User: The target is a cyclase/dehydrase from Gloeothece, possibly one domain of a longer protein. Target sequence: MLINLTSRIPFPRPLVYATFRDCLVDLVPYIPSVKNIEIKSRQNKPDHIESINEWRGKGEIPGLLKPWIKEDLLTWTEYNIWKEGTFSLEWRIQTHAFTEAVQWAGINHFIDKEGTTLIESQGQLKIDPKGLKNIPPLMRSQAAQVAEKYLAKQVEPNLSLMSEGVRQYLSKQTRQ
The binder is a 64-residue minibinder. Starting binder sequence: NDSDSDSESDEKMVRILAILDSEDLDIDEIDRLFDVVDELFSDDDEEARRFLRRLLRYYRRRRQ

A model of the two together, with the target as the first chain:
Amino acid sequence: MLINLTSRIPFPRPLVYATFRDCLVDLVPYIPSVKNIEIKSRQNKPDHIESINEWRGKGEIPGLLKPWIKEDLLTWTEYNIWKEGTFSLEWRIQTHAFTEAVQWAGINHFIDKEGTTLIESQGQLKIDPKGLKNIPPLMRSQAAQVAEKYLAKQVEPNLSLMSEGVRQYLSKQTRQ
Amino acid sequence: NDSDSDSESDEKMVRILAILDSEDLDIDEIDRLFDVVDELFSDDDEEARRFLRRLLRYYRRRRQ
């Protein structure tokens, strides 16, 4: 599926951009769907910053599935390239489940709108059936469709929840 | 998310699909997953239940 989403945050672009880039762990209390974020690496380059973050979701695990569910099914890795000169974020998500099948990547542009920030997110989410190696070949297409449908439902709420989290965080910081 | 039951059913399906894609299950585990699928998916989830049971039958046939 194609990703084409927008969000608006009523704070200046440099502040919003730096908050997403530098304060991600501090945002977790404001993001109801996320249990934990761990910064695995951050590398400052001359014209960009590379970061690798590990996310753990708060997904409810049915008790009947607990014997088979590993913690890493609720975890994904995010690979980010931050370019402050263009106020952009190139991102790629590697899911720990269906790792070879999931293609999930895009770019966020942070746009100044009269002292506020518009975020435009453009990308793609695709589940390649050929990456589902233990699923029978004749059933891979339907399995991939289900996985894509589930993951696609997370895309828009996650951007809006993140943006609301940033808004609340900044409102609290600026009241001090 | 336009449908609450769709979202919950899709999540359960994805978790079971992830188990099947990542695990080498024995017959006892497959038989137990049949019971789990029947308990987790109600009449409102009949399409999901049929798909998962069809997948489980495939795995069971490949065991001795």
Which part of the target does it cover, and how solid is the evidence?

Advisor: It covers a largely greasy groove. One wall holds the target's Leu64, Leu65, Trp68 and Ile69; the other is a helix with Met139, Ala143, Val146 and Tyr150. Phe98 lies between them, the loop from Leu132 to Pro136 runs along one edge, and Lys149 and Lys153 add positive charge. Binder helix 1 lies in the groove, helix 2 covers the Trp68 side, and helix 3 covers Pro136 and Met139. All structures and outcomes here are computed; no laboratory measurement of affinity supports them. The starting design is the first baseline.

User: If you tried Glu11 to Val in helix 1 with Leu55 to Asn in helix 3, what outcome for binding would you anticipate?

Advisor: A predicted decline, so the baseline stays. Val11 still touches the target's Tyr150, and Asn55 still reaches Pro136 and Met139, as Leu55 did. Nearby, Asp10 loses its contact with Tyr150. Polar Asn probably suits the greasy Pro136 and Met139 less well, but the two swaps aren't separated.

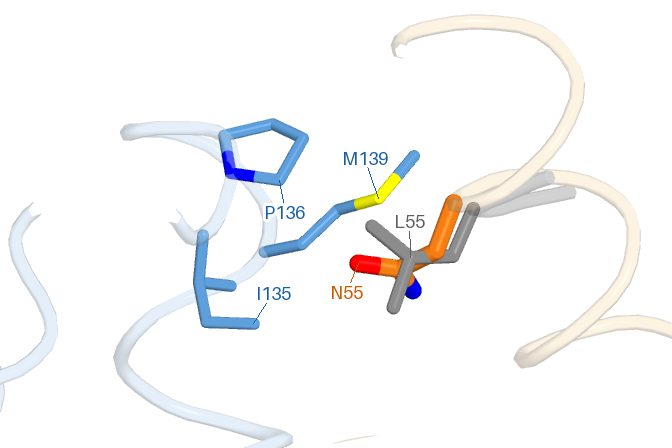
Leu55 to Asn in the binder, with the old side chain gray, the new one orange and the target's Ile135, Pro136 and Met139 blue. Dashes in these pictures mark polar contacts in a single prediction; the text counts only contacts that most of the models share.

User: Would you keep or drop a variant with Leu40 to Phe in helix 2, plus Phe51 to Tyr and Tyr58 to Leu in helix 3?

Advisor: Drop it; predicted binding suffers badly. In the baseline, Leu40 rests on the target's Pro62, Leu64 and Leu65, Phe51 on Met139, Gln142 and Ala143, and Tyr58 on Pro136. The variant has no reliable modelled placement, so its new contacts can't be read. Tyr51 may bring an unwelcome hydroxyl to a mostly greasy spot, though any of the three could be at fault.

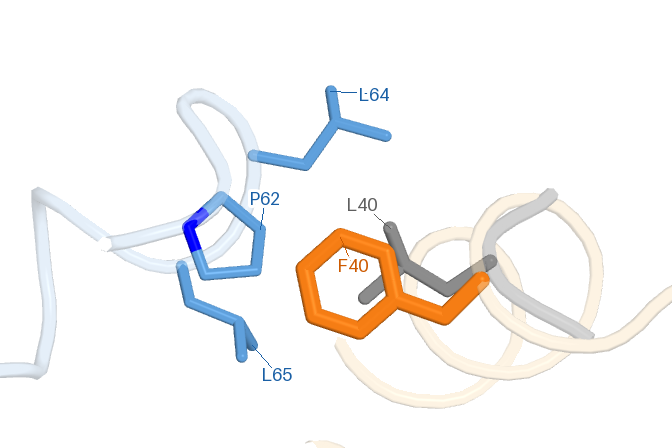
Leu40 to Phe, laid onto the earlier design's pose, near the target's Pro62, Leu64 and Leu65.

User: What would you expect Leu33 to Phe in helix 2 and Arg54 to Tyr in helix 3 to do to the strength of binding, if anything?

Advisor: Probably weaken it a great deal, by the prediction. Leu33 sits against the target's Trp68 and Arg54 against Met139. With both swapped for larger aromatic rings, the model can't settle on how the binder docks. Excess bulk is a plausible reason, but neither swap is tested alone.

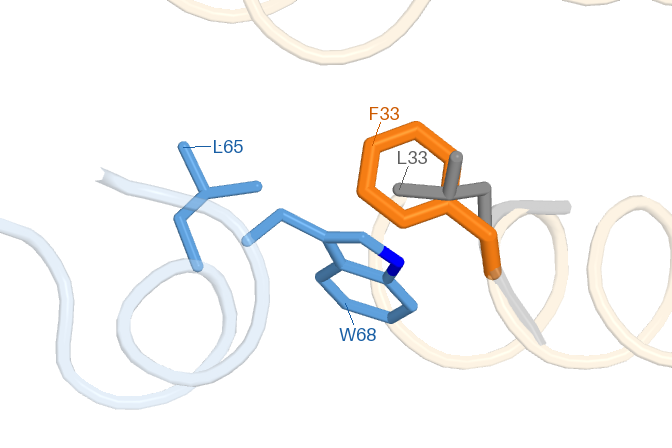
Leu33 to Phe, laid onto the earlier design's pose, near the target's Leu65 and Trp68.

User: If you tried Met13 to Arg and Ala18 to Ser in helix 1, with Glu29 to Arg in helix 2, what would you anticipate?

Advisor: A large predicted decline. Met13 touches the target's Val146, Ala18 touches Phe98, and Glu29 hydrogen-bonds to Trp68. The variant gives no dependable complex. Arg13 would set a charge against greasy Val146, which may be the main problem, though the step can't prove it. The starting design remains the baseline.

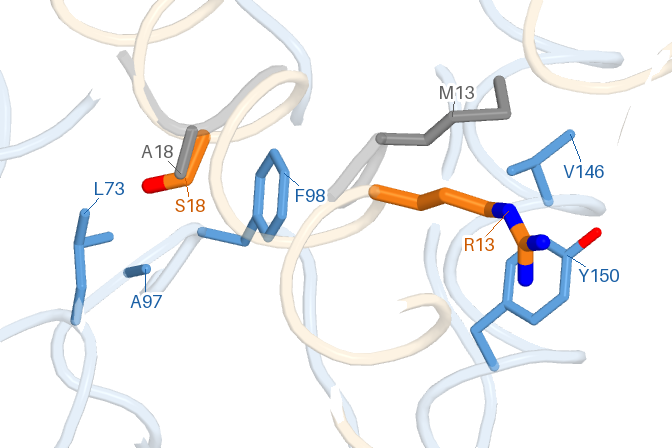
Met13 to Arg and Ala18 to Ser, near the target's Leu73, Ala97, Phe98, Val146 and Tyr150.

User: Would you keep Asp10 to Asn in helix 1 with Leu55 to Ile in helix 3, or drop the pair?

Advisor: Keep it; predicted binding improves, and this becomes the baseline. Asp10 had salt bridges to the target's Lys149 and Lys153. Asn10 gives those up, but its side chain hydrogen-bonds to the backbone of Val146 and Tyr150. Ile55 keeps Leu55's contacts with Pro136 and Met139. Ser7 also gains a hydrogen bond to Lys153, and Arg15 one to the backbone of Glu60. The new polar contacts may outweigh the lost charge pairing, but credit belongs to the pair.

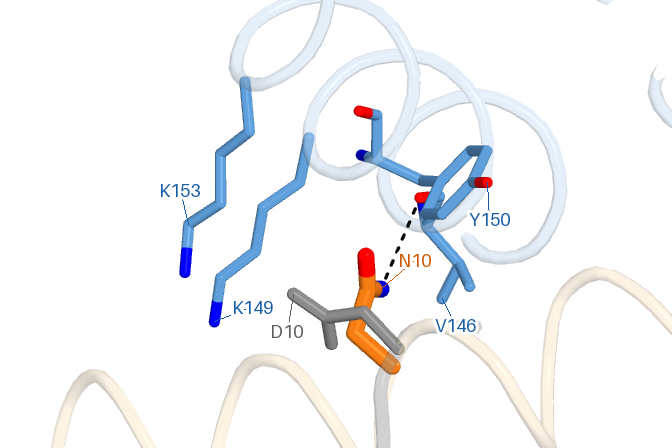
Asp10 to Asn, near the target's Val146, Lys149, Tyr150 and Lys153.

User: What would you expect Asp21 to Pro, at the end of helix 1, and Arg57 to Glu in helix 3 to do to binding strength?

Advisor: Probably weaken it severely, as modelled. Asp21's side chain hydrogen-bonds to the backbone of the target's Lys133 and Asn134, its own backbone bonds to Asn134, and it packs against Phe98, Leu132 and Ile135. Pro21 keeps only a glancing contact with Asn134. Position 57 has no steady contact before or after, so suspicion falls on Pro21, which has no carboxylate to replace those bonds.

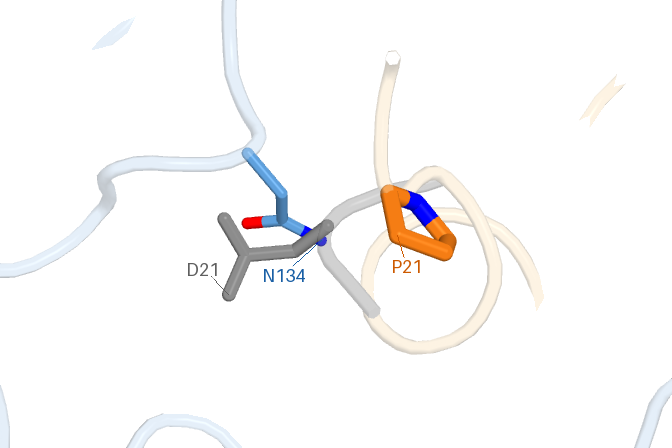
Asp21 to Pro, with the old binder laid onto the new pose, near the target's Asn134.

User: If you tried Arg15 to Leu in helix 1, with Glu47 to Asp and Tyr58 to Leu in helix 3, what outcome would you anticipate?

Advisor: A predicted improvement, and a new baseline. Arg15 hydrogen-bonded to the backbone of the target's Glu60 and lay on Ile61, Pro62 and Leu65. Leu15 drops the bond and sits on Pro62, Leu65 and Ile69. Leu58 keeps Pro136 and adds Met139, while position 47 touches nothing steadily either way. Greasy side chains probably suit these greasy neighbors, though the swaps share the credit.

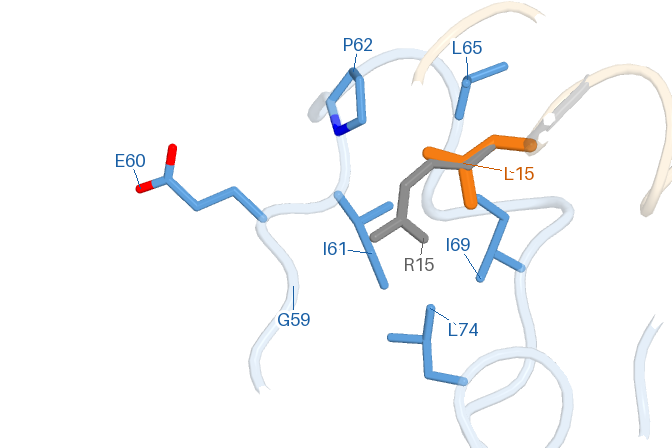
Arg15 to Leu, near the target's Gly59, Glu60, Ile61, Pro62, Leu65, Ile69 and Leu74.

User: Would you keep or drop Arg32 to Met and Val36 to Glu, both in helix 2?

Advisor: Either way; predicted binding hardly shifts, and the baseline stays. Met32 still covers the target's Trp68, as Arg32 did. Glu36 holds on to Leu64 but loses Val36's contacts with Leu65 and Trp68. Elsewhere, Asn10 regains Tyr150 and Glu23 forms a salt bridge with Lys70; those gains may offset the loss.

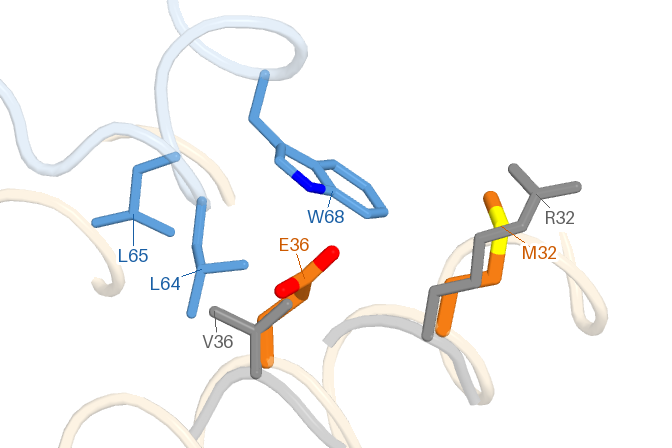
Arg32 to Met and Val36 to Glu, near the target's Leu64, Leu65 and Trp68.

User: What would you expect from Leu15 to Glu and Asp21 to Glu in helix 1, plus Val36 to Asn in helix 2?

Advisor: Probably much weaker binding, by the prediction. In the baseline, Leu15 lies on the target's Pro62, Leu65 and Ile69, Asp21 bonds to the Lys133–Asn134 stretch, and Val36 covers Leu64, Leu65 and Trp68. The variant yields no pose worth trusting. A charged Glu15 among greasy residues is a likely liability, but the longer acid at 21 or Asn36 could also contribute.

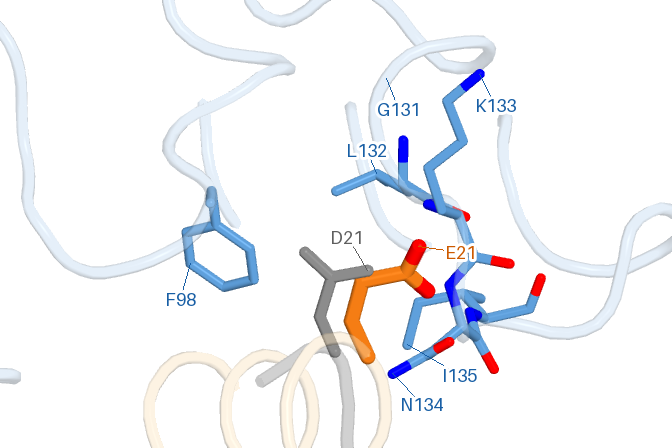
Asp21 to Glu, laid onto the earlier design's pose, near the target's Phe98, Gly131, Leu132, Lys133, Asn134 and Ile135.

User: If you tried Leu20 to Ile in helix 1, Glu23 to Gln in the loop after it, and Leu58 to Ala in helix 3, what would you anticipate?

Advisor: Essentially no change in predicted binding, so the baseline stands. Ile20 settles on the target's Ile135, where Leu20 made only slight contact. Gln23 keeps its backbone bond to Asn134, and its side chain adds one to the backbone of Trp68. Ala58 keeps Pro136 but loses Met139, as expected of a smaller side chain. These small gains and losses may cancel.

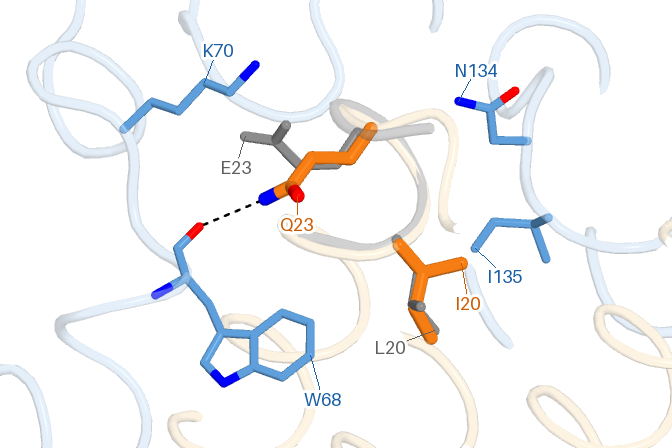
Leu20 to Ile and Glu23 to Gln, near the target's Trp68, Lys70, Asn134 and Ile135.

User: Would you keep or drop Ala18 to Asp in helix 1, with Phe51 to Met and Arg62 to Ala in helix 3?

Advisor: Drop it; predicted binding suffers heavily. Ala18 touches the target's Phe98. Phe51 covers Met139, Gln142, Ala143 and Val146. Arg62's side chain bonds to the backbone of Ile135, despite sitting near the like-charged Arg140. No convincing complex is modelled for the variant. Asp18 would put a charge beside greasy Phe98, a probable but unisolated cause.

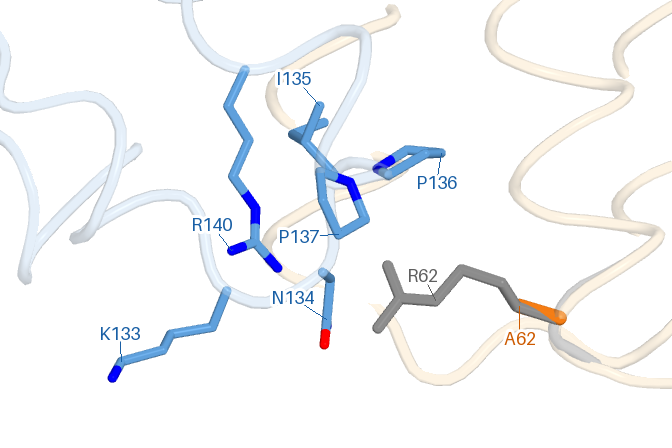
Arg62 to Ala, laid onto the earlier design's pose, near the target's Lys133, Asn134, Ile135, Pro136, Pro137 and Arg140.

User: What would you expect Leu33 to Gln and Leu40 to Ser in helix 2, with Ile55 to Leu in helix 3, to do to binding?

Advisor: Probably weaken it greatly, as computed. The binder takes up a different pose. Gln33 leaves the target's Trp68 for Pro62 and Leu65, Ser40 loses Leu40's hold on Leu64 and Leu65, and Leu55 trades Pro136 for Ile135 while keeping Met139. Replacing two greasy helix 2 side chains with polar ones likely hurts, though the blame can't be divided.

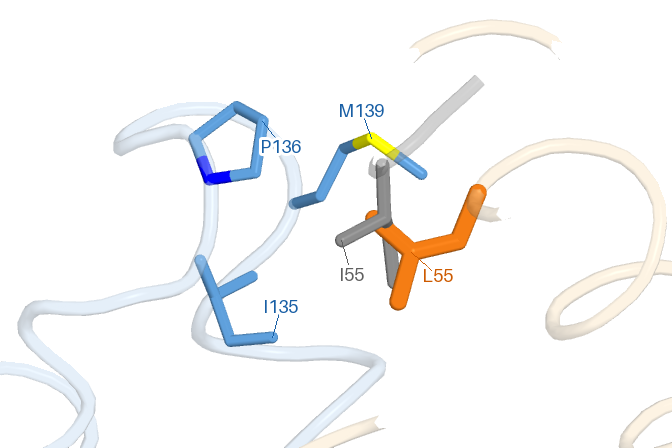
Ile55 to Leu, near the target's Ile135, Pro136 and Met139.

User: If you tried Glu11 to Asp in helix 1 and Leu40 to Phe in helix 2, what outcome would you anticipate?

Advisor: Essentially no change is predicted, and the baseline stays. Asp11 keeps the target's Tyr150 and adds a salt bridge with Lys153. Phe40 keeps Leu64 and Leu65 and adds Pro62. The extra contacts bring no predicted gain, and nothing in them says why. Phe40 also appeared in an earlier losing trio, so it evidently isn't ruinous in every setting.

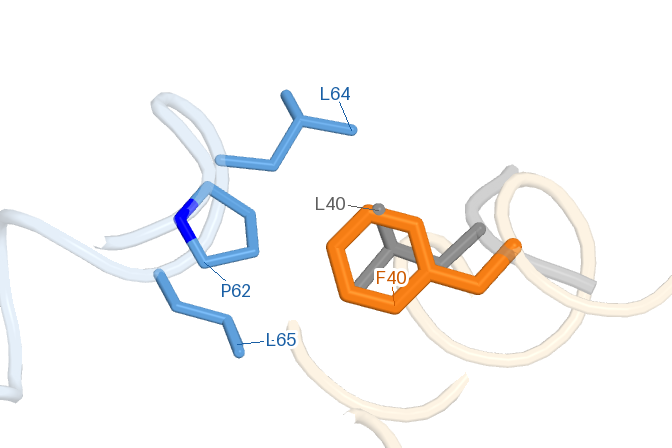
Leu40 to Phe, near the target's Pro62, Leu64 and Leu65.

User: Would you keep or drop Ala18 to Phe and Leu20 to Val, both in helix 1?

Advisor: Drop it; predicted binding falls sharply. Phe18 reaches the target's Ile69 and Leu73 but loses Ala18's contact with Phe98. Val20 packs against Leu132 and Ile135. Meanwhile, Tyr59 and Arg62 in helix 3 both lose Pro136, and Arg62 loses its bond to Ile135's backbone. A large ring in place of a tiny Ala may push the helices out of place.

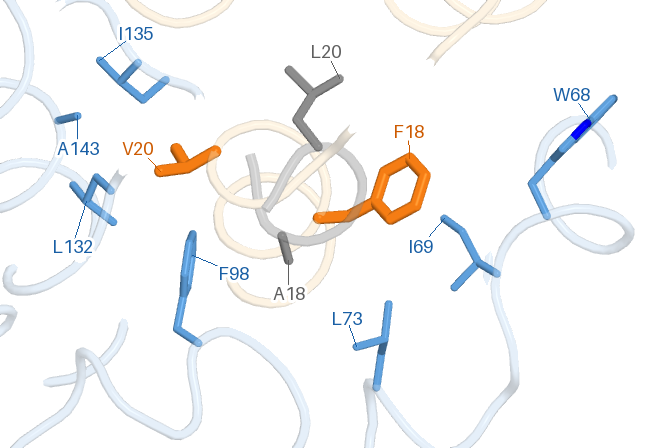
Ala18 to Phe and Leu20 to Val, near the target's Trp68, Ile69, Leu73, Phe98, Leu132, Ile135 and Ala143.

User: What would you expect Glu11 to Lys, Met13 to Phe and Asp21 to Leu, all in helix 1, to do to binding strength?

Advisor: Probably weaken it by a wide margin, on the prediction. The pose shifts. Lys11 swaps the target's Tyr150 for a faint touch on Pro62, Phe13 leaves Val146 for Tyr150 and Leu151, and Val14 loses all its contacts. Leu21 keeps Phe98 and Leu132 but can't replace Asp21's side-chain hydrogen bonds, a likely part of the damage.

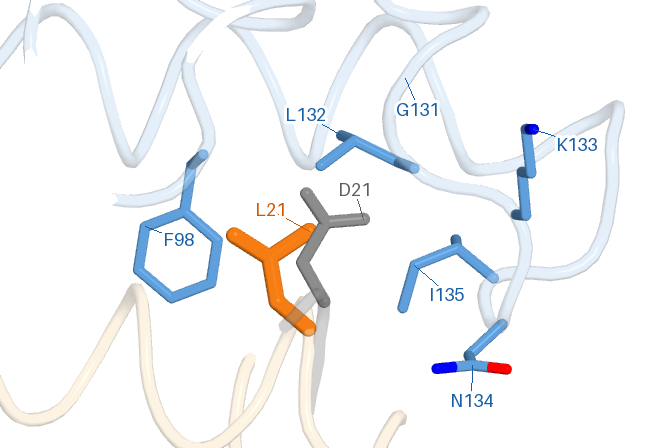
Asp21 to Leu, near the target's Phe98, Gly131, Leu132, Lys133, Asn134 and Ile135.

User: If you tried Val14 to Ala and Ile19 to Val, again in helix 1, what would you anticipate?

Advisor: A predicted improvement, and this pair becomes the baseline. Both side chains shrink and touch less: Ala14 keeps the target's Tyr150 but gives up Phe98 and Val146, and Val19 keeps Trp68 but gives up Ile69. Asn10, however, regains its side-chain bond to Val146's backbone and its contact with Lys149. Smaller side chains may let helix 1 sit better, though the contacts alone don't establish that.

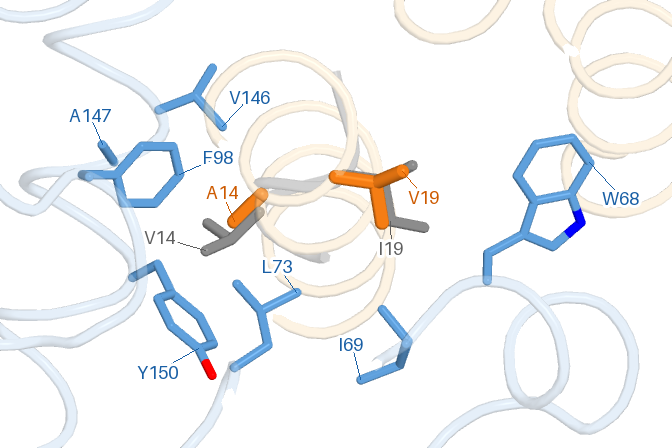
Val14 to Ala and Ile19 to Val, near the target's Trp68, Ile69, Leu73, Phe98, Val146, Ala147 and Tyr150.

User: Would you keep or drop Met13 to Glu with Asp21 to Met, in the same helix?

Advisor: Drop it; predicted binding collapses. Met13 lies against the target's Val146, and Asp21 bonds to Lys133 and Asn134 while touching Leu132 and Ile135. The variant can't be placed with confidence. The pair puts a charge where grease worked and grease where a charge worked, a probable double mismatch.

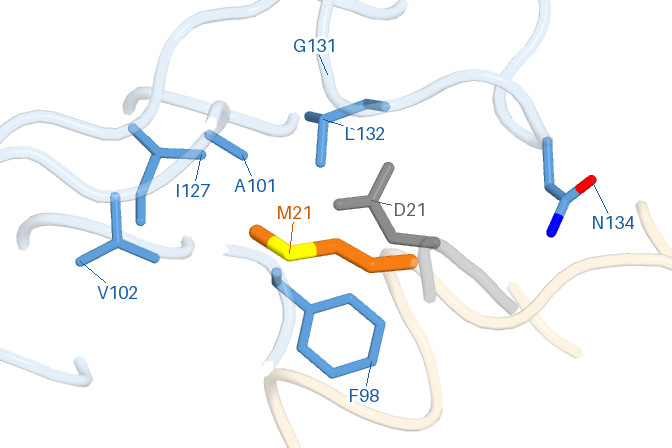
Asp21 to Met, near the target's Phe98, Ala101, Val102, Ile127, Gly131, Leu132 and Asn134.

User: What would you expect Met13 to Val, Leu15 to Val and Ala18 to Ile, all in helix 1, to do?

Advisor: Probably weaken binding, by the prediction. Val13 keeps the target's Val146, Val15 keeps Leu65 but trades Leu74 for Ile69, and Ile18 adds Ala97 and Tyr150 to Leu73 and Phe98. Yet Asp21 loses its bond to Lys133's backbone, and Phe51 loses Val146. The added bulk at 18 may disturb those neighbors, but the trio leaves that open.

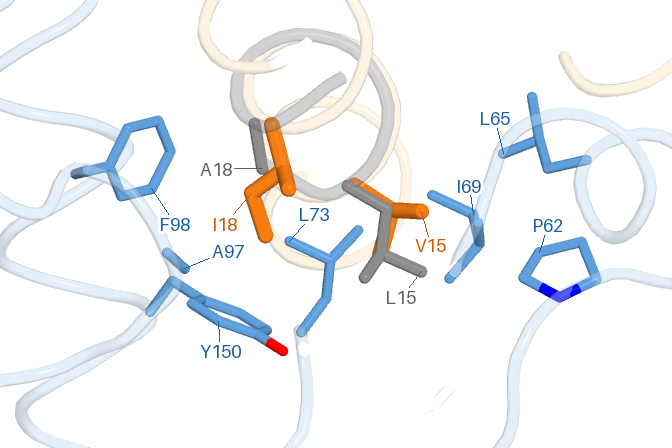
Leu15 to Val and Ala18 to Ile, near the target's Pro62, Leu65, Ile69, Leu73, Ala97, Phe98 and Tyr150.

User: If you tried Leu17 to Phe in helix 1 and Arg54 to Val in helix 3, what outcome would you anticipate?

Advisor: A predicted decline; the baseline stays. Phe17 keeps all of Leu17's partners on the target: Phe98, Ala143 and Val146. Val54, being shorter, only grazes Met139, where Arg54 packed. Asp21 again loses Lys133's backbone and Phe51 loses Val146, while Ile55 gains Pro136. Which swap matters more is unresolved.

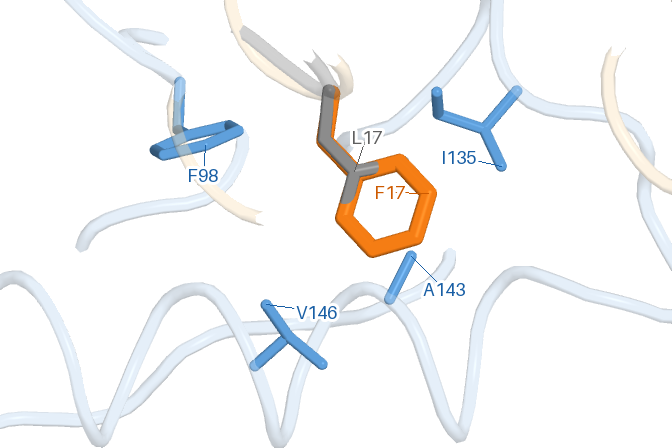
Leu17 to Phe, near the target's Phe98, Ile135, Ala143 and Val146.

User: Which design is best overall, and what sets it apart from the start?

Advisor: The best is the baseline that gained Ala14 and Val19. It also carries Asn10, Leu15, Asp47, Ile55 and Leu58, and its predicted binding is far better than the start's. Final binder sequence: NDSDSDSESNEKMALILAVLDSEDLDIDEIDRLFDVVDELFSDDDEDARRFLRRILRLYRRRRQ

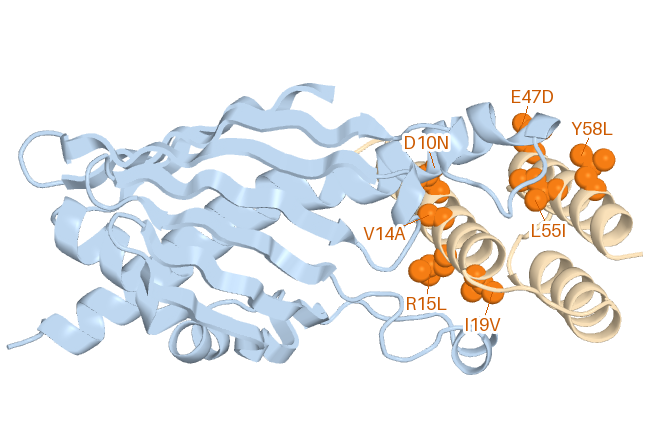
The whole final complex, with the target pale blue, the binder pale orange and the side chains that differ from the start shown as orange spheres.

User: So what does this target want from a binder?

Advisor: The predictions favor a greasy, closely fitted helix 1 with a few well-placed polar groups. Asp21 is the clearest anchor: Pro, Glu, Leu and Met there all fall in sets predicted to be far worse, and the Pro case is the most telling because its partner swap touches nothing. Position 10 favors Asn, which can bond to the target's backbone near Val146.

Between those, keep Met13 and Leu17 against Val146, and Leu15 against Leu65. Keep position 18 as small, nonpolar Ala; Ser, Asp, Phe and Ile all appear in losing sets. Ala14 and Val19 are favored as a pair.

Helix 2 wants Leu33 on Trp68 and a greasy residue at 40, where Leu works and Phe is tolerated in one setting. Positions 32 and 36 look more forgiving, since Met32 with Glu36 changes little, though Asn36 sits in a losing set. In helix 3, favor Phe51, Arg54, Ile55 and Arg62 around Met139 and the Ile135–Pro136 edge. Leu58 fits there too, and Ala is tolerated.

Avoid charge at 13, 15 or 18, bulk at 18, and any loss of Asp21. Most swaps were tried in groups, so apart from Asp21 these are leanings rather than isolated effects.